# Designing a minibinder against a bacterial GAF domain-containing protein

Target, a GAF domain-containing protein (possibly one domain of it): MKKTEALKQMNRQLESLIAGEKNTIANLSNAAALLAHQLPDVSWAGFYLYDRQADHLVLGPFQGKPACIRIPNGKGVCGAAFAKKETLIVGDVHTFKGHIACDADSNAEIVIPLEKDGIYFGVLDIDSTTHHRFDQVDQLYLEDFVRILIENIDVLSVIEVY

Starting minibinder: HEYTDEELAVLDAFEIHGLDGTSFGKAIRAAMRRDSPATRELVRLVLEFFLNPARAPAVLPQIEQRLAELADEEDD

Predicted structure:
Amino acid sequence: MKKTEALKQMNRQLESLIAGEKNTIANLSNAAALLAHQLPDVSWAGFYLYDRQADHLVLGPFQGKPACIRIPNGKGVCGAAFAKKETLIVGDVHTFKGHIACDADSNAEIVIPLEKDGIYFGVLDIDSTTHHRFDQVDQLYLEDFVRILIENIDVLSVIEVY
Amino acid sequence: HEYTDEELAVLDAFEIHGLDGTSFGKAIRAAMRRDSPATRELVRLVLEFFLNPARAPAVLPQIEQRLAELADEEDD
């Protein structure tokens, strides 16, 4: 199967999986599991959710090894993507200024901000032990993955918990 | 002609953004039927256009230039 078709199929699976489900924790948990099981060469997939009072990203649902619980806004790849409000693709995390090494075996990373109705409330973070694992093709379909996911999220429920 | 991953991503980007029926989408699809180095550069530019909105105003004229170059090659 071509890479693009596999990514499209994963996004169709997500749409079916979350259809009619309104529980944010359940949807984020299943989304992380879907990413970890469907994407080749992924060592970690999960979410960080923004705590406005502490000005940190806080660990949400994920698949992979235990991770950093809190990432300051603007720090690391996750904090930088959130602060810049844009997707970051890092081919080698060890060359990224300000990198926070939660897993020494992680080498490549893509981080996509979570936004609904102008409100940025977290990030999707995906890591690989393979350098340069993520590219613009991955970015296209993973941003569409996030769009599909966010349609079923009540952002106020996320903001009020964090 | 078998499309690369990048070419397939461009086609899907037009669908995701609802632009596949526009004159722009049709022009890009027509240009992609050619297997040439100019087509490869066009594909990269179009993908950048969709993925980097801040750069889109700078990238769009380059896309238009590559389309014009490909049209001239077809006429020759």
């Amino acid at each position: 199967m071509k890479k693009t078709e596999a990514l499209k199929q994963m996004n169709r699976q997500l749409e079916s999986l979350i259809a009619g489900e309104k529980n944010t924790i359940a949807n984020l948990s299943n989304a992380a599991a879907l990413l970890a099981h469907q994407l080749p060469d992924v060592s970690w997939a999960g979410f960080y959710l923004y705590d406005r009072q502490a000005d940190h990203l806080v660990l949400g649902p994920f698949q992979g090894k235990p991770a950093c619980i809190r990432i300051p806004n603007g720090k690391g790849v996750c904090g930088a993507a959130f602060a810049k409000k844009e997707t970051l693709i890092v081919g080698d995390v060890h060359t990224f200024k300000g990198h926070i090494a939660c897993d020494a075996d992680s080498n490549a990373e893509i981080v996509i901000p979570l936004e609904k109705d102008g409100i940025y409330f977290g990030v999707l973070d995906i890591d690989s032990t393979t350098h340069h694992r993520f590219d613009q093709v991955d970015q296209l379909y993973l941003e569409d993955f996030v769009r599909i996911l966010i349609e079923n999220i009540d952002v106020l429920s996320v903001i009020e918990v964090y | 002609h078998e499309y690369t991953d990048e070419e397939l991503a461009v086609l899907d980007a037009f669908e995701i953004h609802g632009l596949d029926g526009t004159s722009f989408g049709k022009a890009i699809r027509a240009a992609m039927r050619r297997d040439s180095p100019a087509t490869r550069e066009l594909v990269r530019l179009v993908l950048e256009f969709f993925l980097n909105p801040a750069r889109a105003p700078a990238v769009l004229p380059q896309i238009e230039q590559r389309l014009a170059e490909l049209a001239d090659e077809e006429d020759d």

All structures and binding effects described here were inferred by computation, not observed in experiments.

## The binder's N-terminus and helices 1 and 3

The first variant carried p.Glu2Asp + p.Asp12Leu + p.Glu48Leu, and its predicted affinity was far below that of the starting design, the initial template. No reliable binding pose emerged. In the template, binder Glu2 had only grazed target Lys2, while Glu48 in helix 3 hydrogen-bonded to target Gln136. Asp12 in helix 1 lay against target Lys8 and Tyr141, forming a salt bridge with the lysine and a hydrogen bond with the tyrosine. Leucine side chains can make neither kind of bond, a plausible cost, though no mutation could be blamed individually.

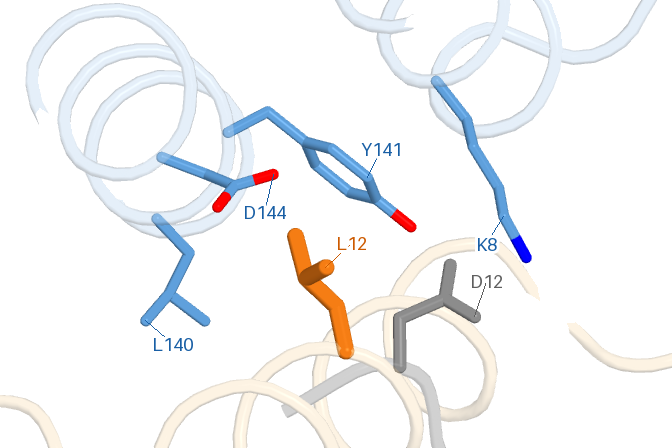
The p.Asp12Leu site with target Lys8, Leu140, Tyr141 and Asp144, showing the old side chain in gray, the new one in orange and target residues in blue. Each close-up shows one of several predicted models, with close polar atoms joined by dashes; the text goes by what most predictions agree on, which may be fewer bonds.

Carrying p.Ala13Trp, the binder was probably much weaker than the template. Ala13 in helix 1 had rested on target Leu140, and the tryptophan variant could not be placed with confidence. Where a methyl group already reaches the target, there may be no room for an indole ring.

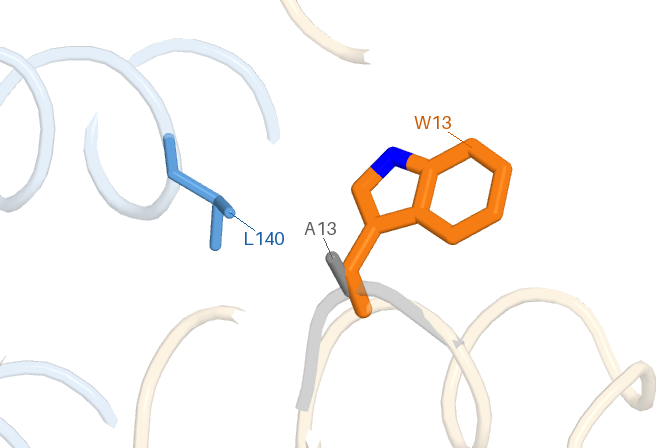
The p.Ala13Trp site with target Leu140.

Under p.Glu2Tyr, modelled binding was far worse, and the complex had no dependable arrangement. Glu2, in the binder's N-terminal loop, had scarcely met target Lys2. Its negative charge may have helped near that lysine, but so faint a contact did not explain so large a loss.

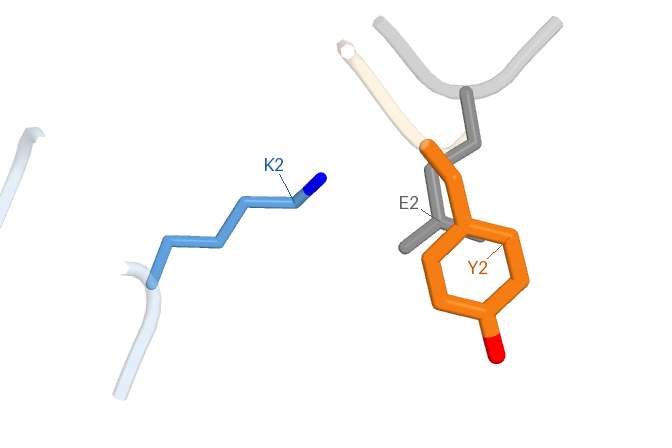
The p.Glu2Tyr variant laid onto the template's pose, with target Lys2.

The p.Asp5Ser + p.Leu8Met + p.Leu47Ser variant showed greatly reduced predicted binding. In the template's helix 1, Asp5 had touched target Thr4, and Leu8 had touched target Lys2 and Thr4. Leu47 in helix 3 had leaned on target Gln136. Both ends of the interface changed at once, and without a trustworthy pose the effects could not be separated.

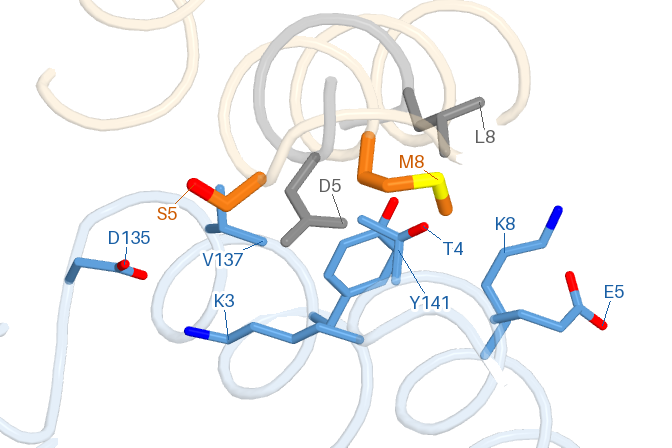
The p.Asp5Ser and p.Leu8Met sites laid onto the template's pose, with target residues including Lys3, Thr4, Lys8 and Val137.

Next came p.Ile16Asn, with which computed affinity fell steeply. Ile16 in helix 1 had lain against target Asp144, whereas the asparagine variant found no convincing pose. A polar residue might seem a natural neighbour for aspartate, but the result suggested that nonpolar bulk mattered more here.

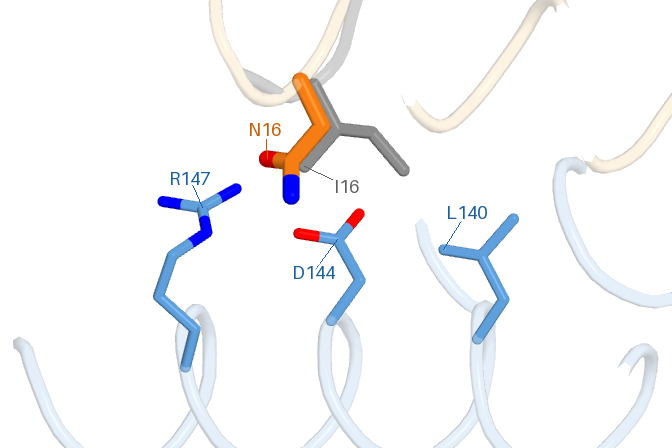
The p.Ile16Asn variant laid onto the template's pose, with target Leu140, Asp144 and Arg147.

With p.Leu47Ser alone, the binder was expected to be far weaker, and its placement was again uncertain. Serine was probably too short to replace leucine against target Gln136, and may also have supported helix 3 less well. This mutation was enough to account for the earlier triple variant's loss, leaving the effects of Ser5 and Met8 unknown.

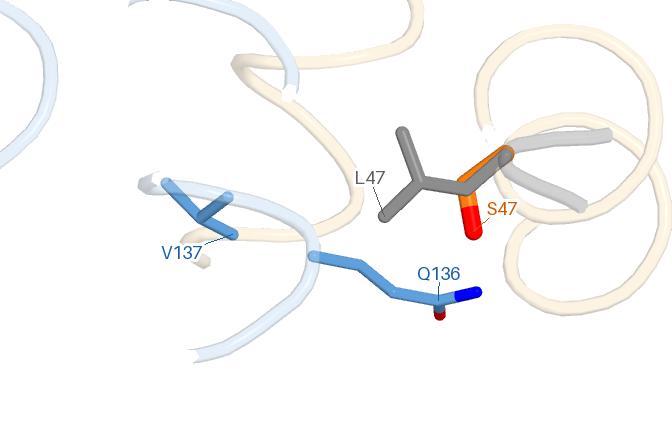
The p.Leu47Ser variant laid onto the template's pose, with target Gln136 and Val137.

## Around the target's N-terminal helix

Under p.Leu8Asn, predicted binding was better, and this variant became the template. Binder Leu8 had contacted target Lys2 and Thr4, while Asn8 kept only the threonine. The contacts therefore offered no clear reason for the gain, although a polar side chain may have suited these polar surroundings better.

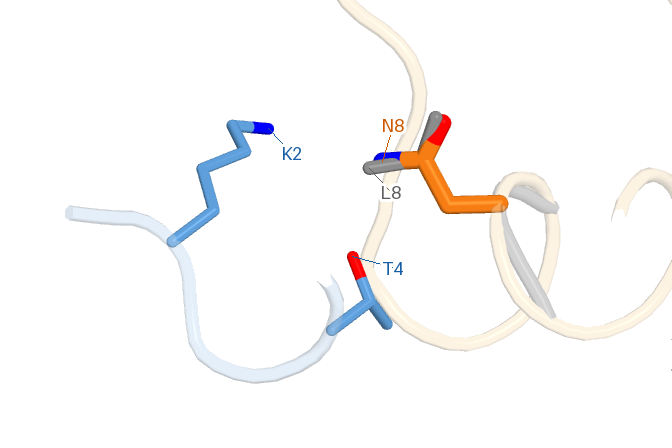
The p.Leu8Asn site with target Lys2 and Thr4.

The p.Asp5His variant showed reduced binding in the model. Binder Asp5 had sat against target Thr4, but His5 met target Lys3 instead. Leaving the threonine, or giving up a negative charge beside a lysine-rich stretch, could have caused the decline.

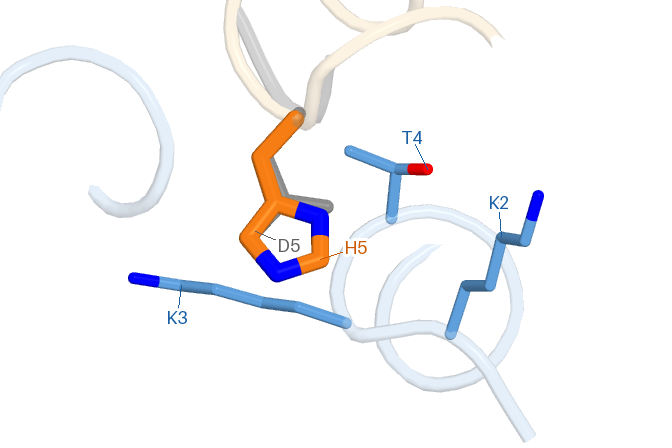
The p.Asp5His site with target Lys2, Lys3 and Thr4.

## Across the target's N-terminal and C-terminal helices

For p.Asp5Thr + p.Glu6Met + p.Leu51Asn, predicted affinity dropped sharply, and no credible pose remained. In the template, Asp5 had contacted target Thr4, Glu6 had contacted target Val137, and Leu51 in helix 3 had nestled among target Gln136, Gln139 and Leu140. Putting a small amide in that nook looked costly, but the other mutations may have contributed.

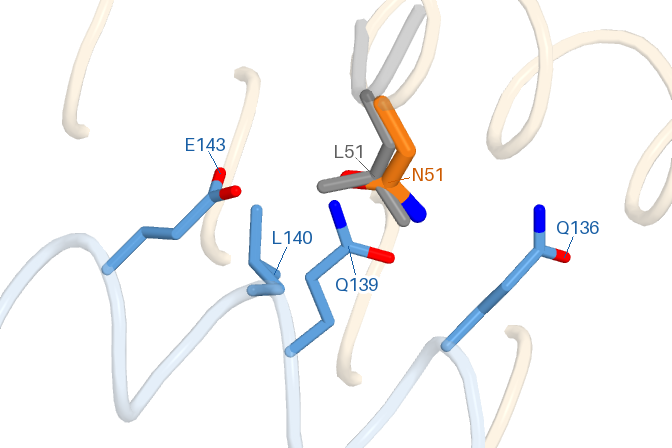
The p.Leu51Asn site laid onto the template's pose, with target Gln136, Gln139, Leu140 and Glu143.

Carrying p.Asn8Glu, the binder probably bound about as well as the template, which kept Asn8. Glu8 preserved the contact with target Thr4 and added salt bridges to target Lys2 and Lys8. Surface salt bridges often yield little, because both charges must shed water to pair, and that may have been the case here.

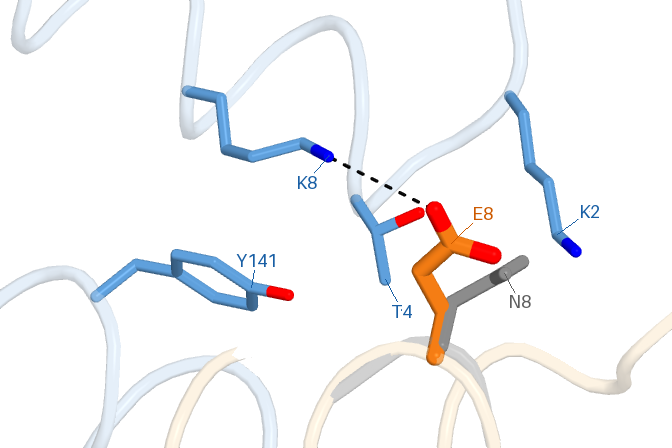
The p.Asn8Glu site with target Lys2, Thr4, Lys8 and Tyr141.

Under p.Tyr3Arg + p.Ile16Arg + p.Glu48Asp, computed binding was much worse. Binder position 3 lost its backbone hydrogen bond to target Lys2, and position 48 its hydrogen bond to target Gln136, leaving only glancing contacts. In this template, Ile16 had covered target Leu140 as well as Asp144. Arg16 formed a salt bridge with Asp144, but left Leu140 and approached the like charge of target Arg147. Binder Ala13 also lost Leu140, and Asp5 shifted from target Thr4 to Val137, suggesting a broadly disturbed fit.

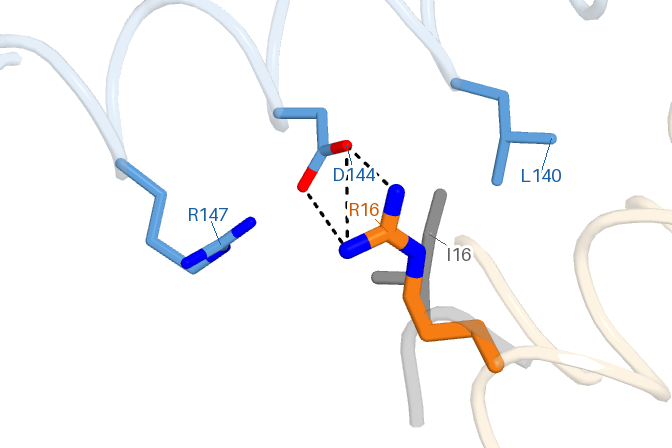
The p.Ile16Arg site with target Leu140, Asp144 and Arg147.

The single p.Ile16Arg variant also showed far weaker predicted binding. Arg16 only brushed target Leu140 and Asp144, where isoleucine had fitted closely, and binder Asp5 lost target Thr4. The earlier salt bridge did not recur. Together with the asparagine result, this pointed to a need for hydrophobic packing at position 16.

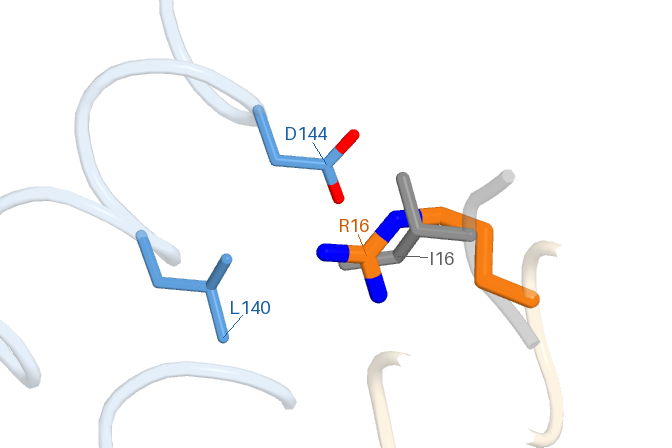
The p.Ile16Arg site with target Leu140 and Asp144.

With p.Leu51Gln, expected affinity fell a long way, and the model could not settle on a pose. Binder Leu51 had fitted against target Gln136, Gln139 and Leu140. Glutamine is similar in size, so polarity or shape was the likelier problem, consistent with the loss in the variant containing Asn51.

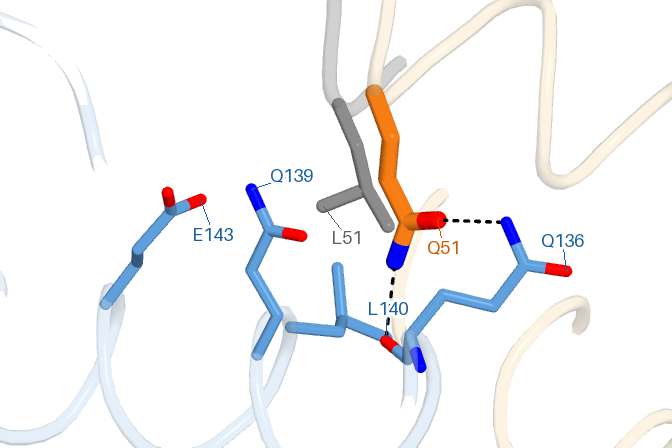
The p.Leu51Gln site with target Gln136, Gln139, Leu140 and Glu143.

Carrying p.Asn8Glu + p.Ile16Met + p.Asp72Val, the binder was probably stronger, and it became the template. Binder Met16 retained isoleucine's contacts with target Leu140 and Asp144 and also reached Tyr141. Glu8 stayed on target Thr4 and formed a salt bridge with target Lys8, although it lay near the like-charged target Glu5. Position 72 in helix 4 had no lasting target contact before or after. Elsewhere, binder Asp5 gained contact with target Lys2, and Leu47 regained target Gln136.

Because Glu8 alone had made little difference, the flexible, nonpolar methionine was an attractive explanation. It was never tested alone, however, so the gain belonged to the combination.

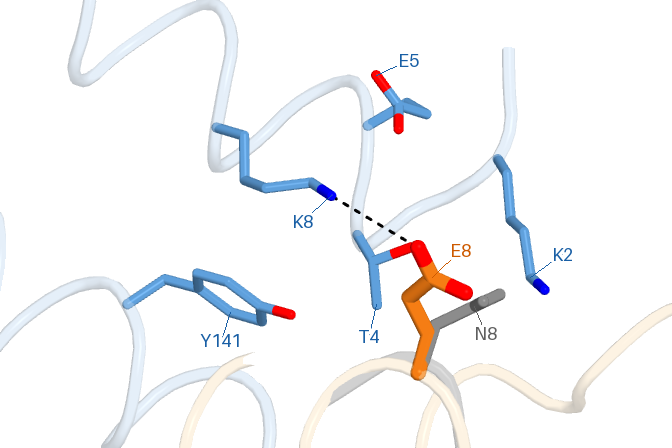
The p.Asn8Glu site with target Lys2, Thr4, Glu5, Lys8 and Tyr141.

## The binder's loops and helices 2 and 4

Under p.Tyr3Leu + p.Ala30Glu + p.Ala68Arg, predicted binding was essentially unaffected, and the template was retained. Binder Leu3 kept the hydrogen bond to target Lys2 that Tyr3 had made through the backbone, so the aromatic ring appeared dispensable. Positions 30 in helix 2 and 68 in helix 4 made no persistent target contact in either design.

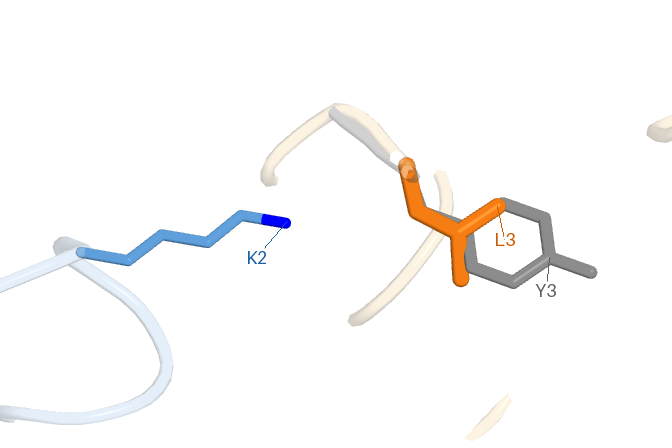
The p.Tyr3Leu site with target Lys2.

The p.Asp20Lys + p.Ile63Val + p.Asp75Asn variant showed roughly unchanged computed binding and was not carried forward. Binder loop positions 20 and 75 and helix 4 position 63 did not steadily engage the target before or after, which probably explained why even a charge reversal was tolerated.

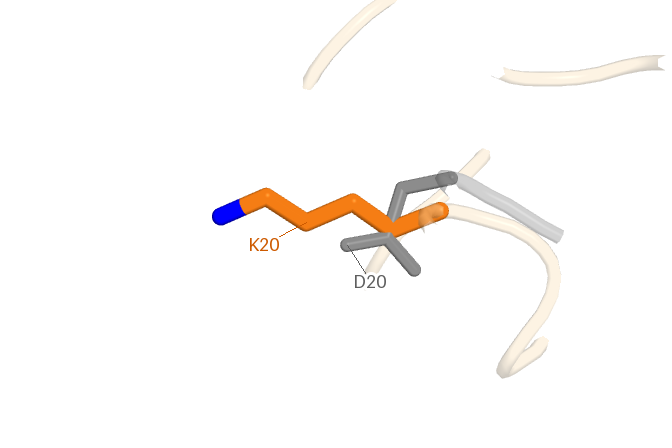
The p.Asp20Lys site, with no target residue close enough to be drawn.

## The whole interface

The best design differed from the start by p.Leu8Glu + p.Ile16Met + p.Asp72Val. It was predicted to bind far better than the starting design, with a confidently modelled interface.

Its sequence was: HEYTDEEEAVLDAFEMHGLDGTSFGKAIRAAMRRDSPATRELVRLVLEFFLNPARAPAVLPQIEQRLAELAVEEDD

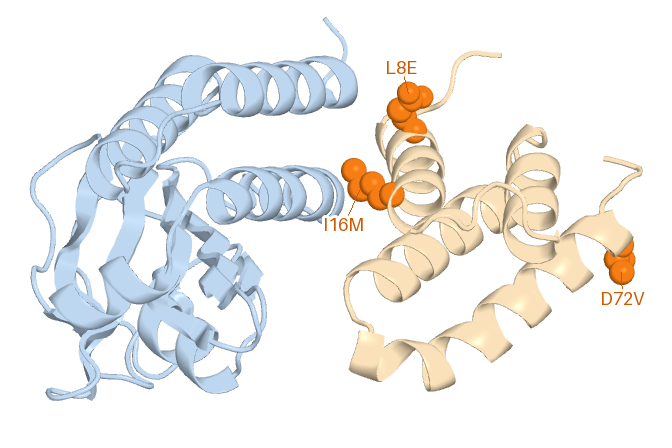
The whole final complex, with the target in pale blue, the binder in pale orange and side chains that differ from the start as orange spheres.

The predictions favored nonpolar side chains from binder helices 1 and 3 along the target's C-terminal helix. Around target Leu140, that meant a small Ala13, methionine or isoleucine at 16, and Leu51, with Leu47 against target Gln136. Binder Ala9 met target Val137 and Tyr141, but was never varied.

Toward the target's N-terminus, they favored polar or acidic residues: Asp5 beside target Thr4, asparagine or glutamate at 8, and a backbone hydrogen bond from position 3 to target Lys2. Binder Asp12 linked target Lys8 and Tyr141, and Glu6 touched target Val137, though neither was tested alone.

The changes to avoid, by these predictions, were bulk at binder position 13, polar or charged replacements at 16, 47 and 51, histidine at 5 and tyrosine at 2. Extra salt bridges did not by themselves bring better predicted binding, so preserving the nonpolar packing appeared to be the first priority.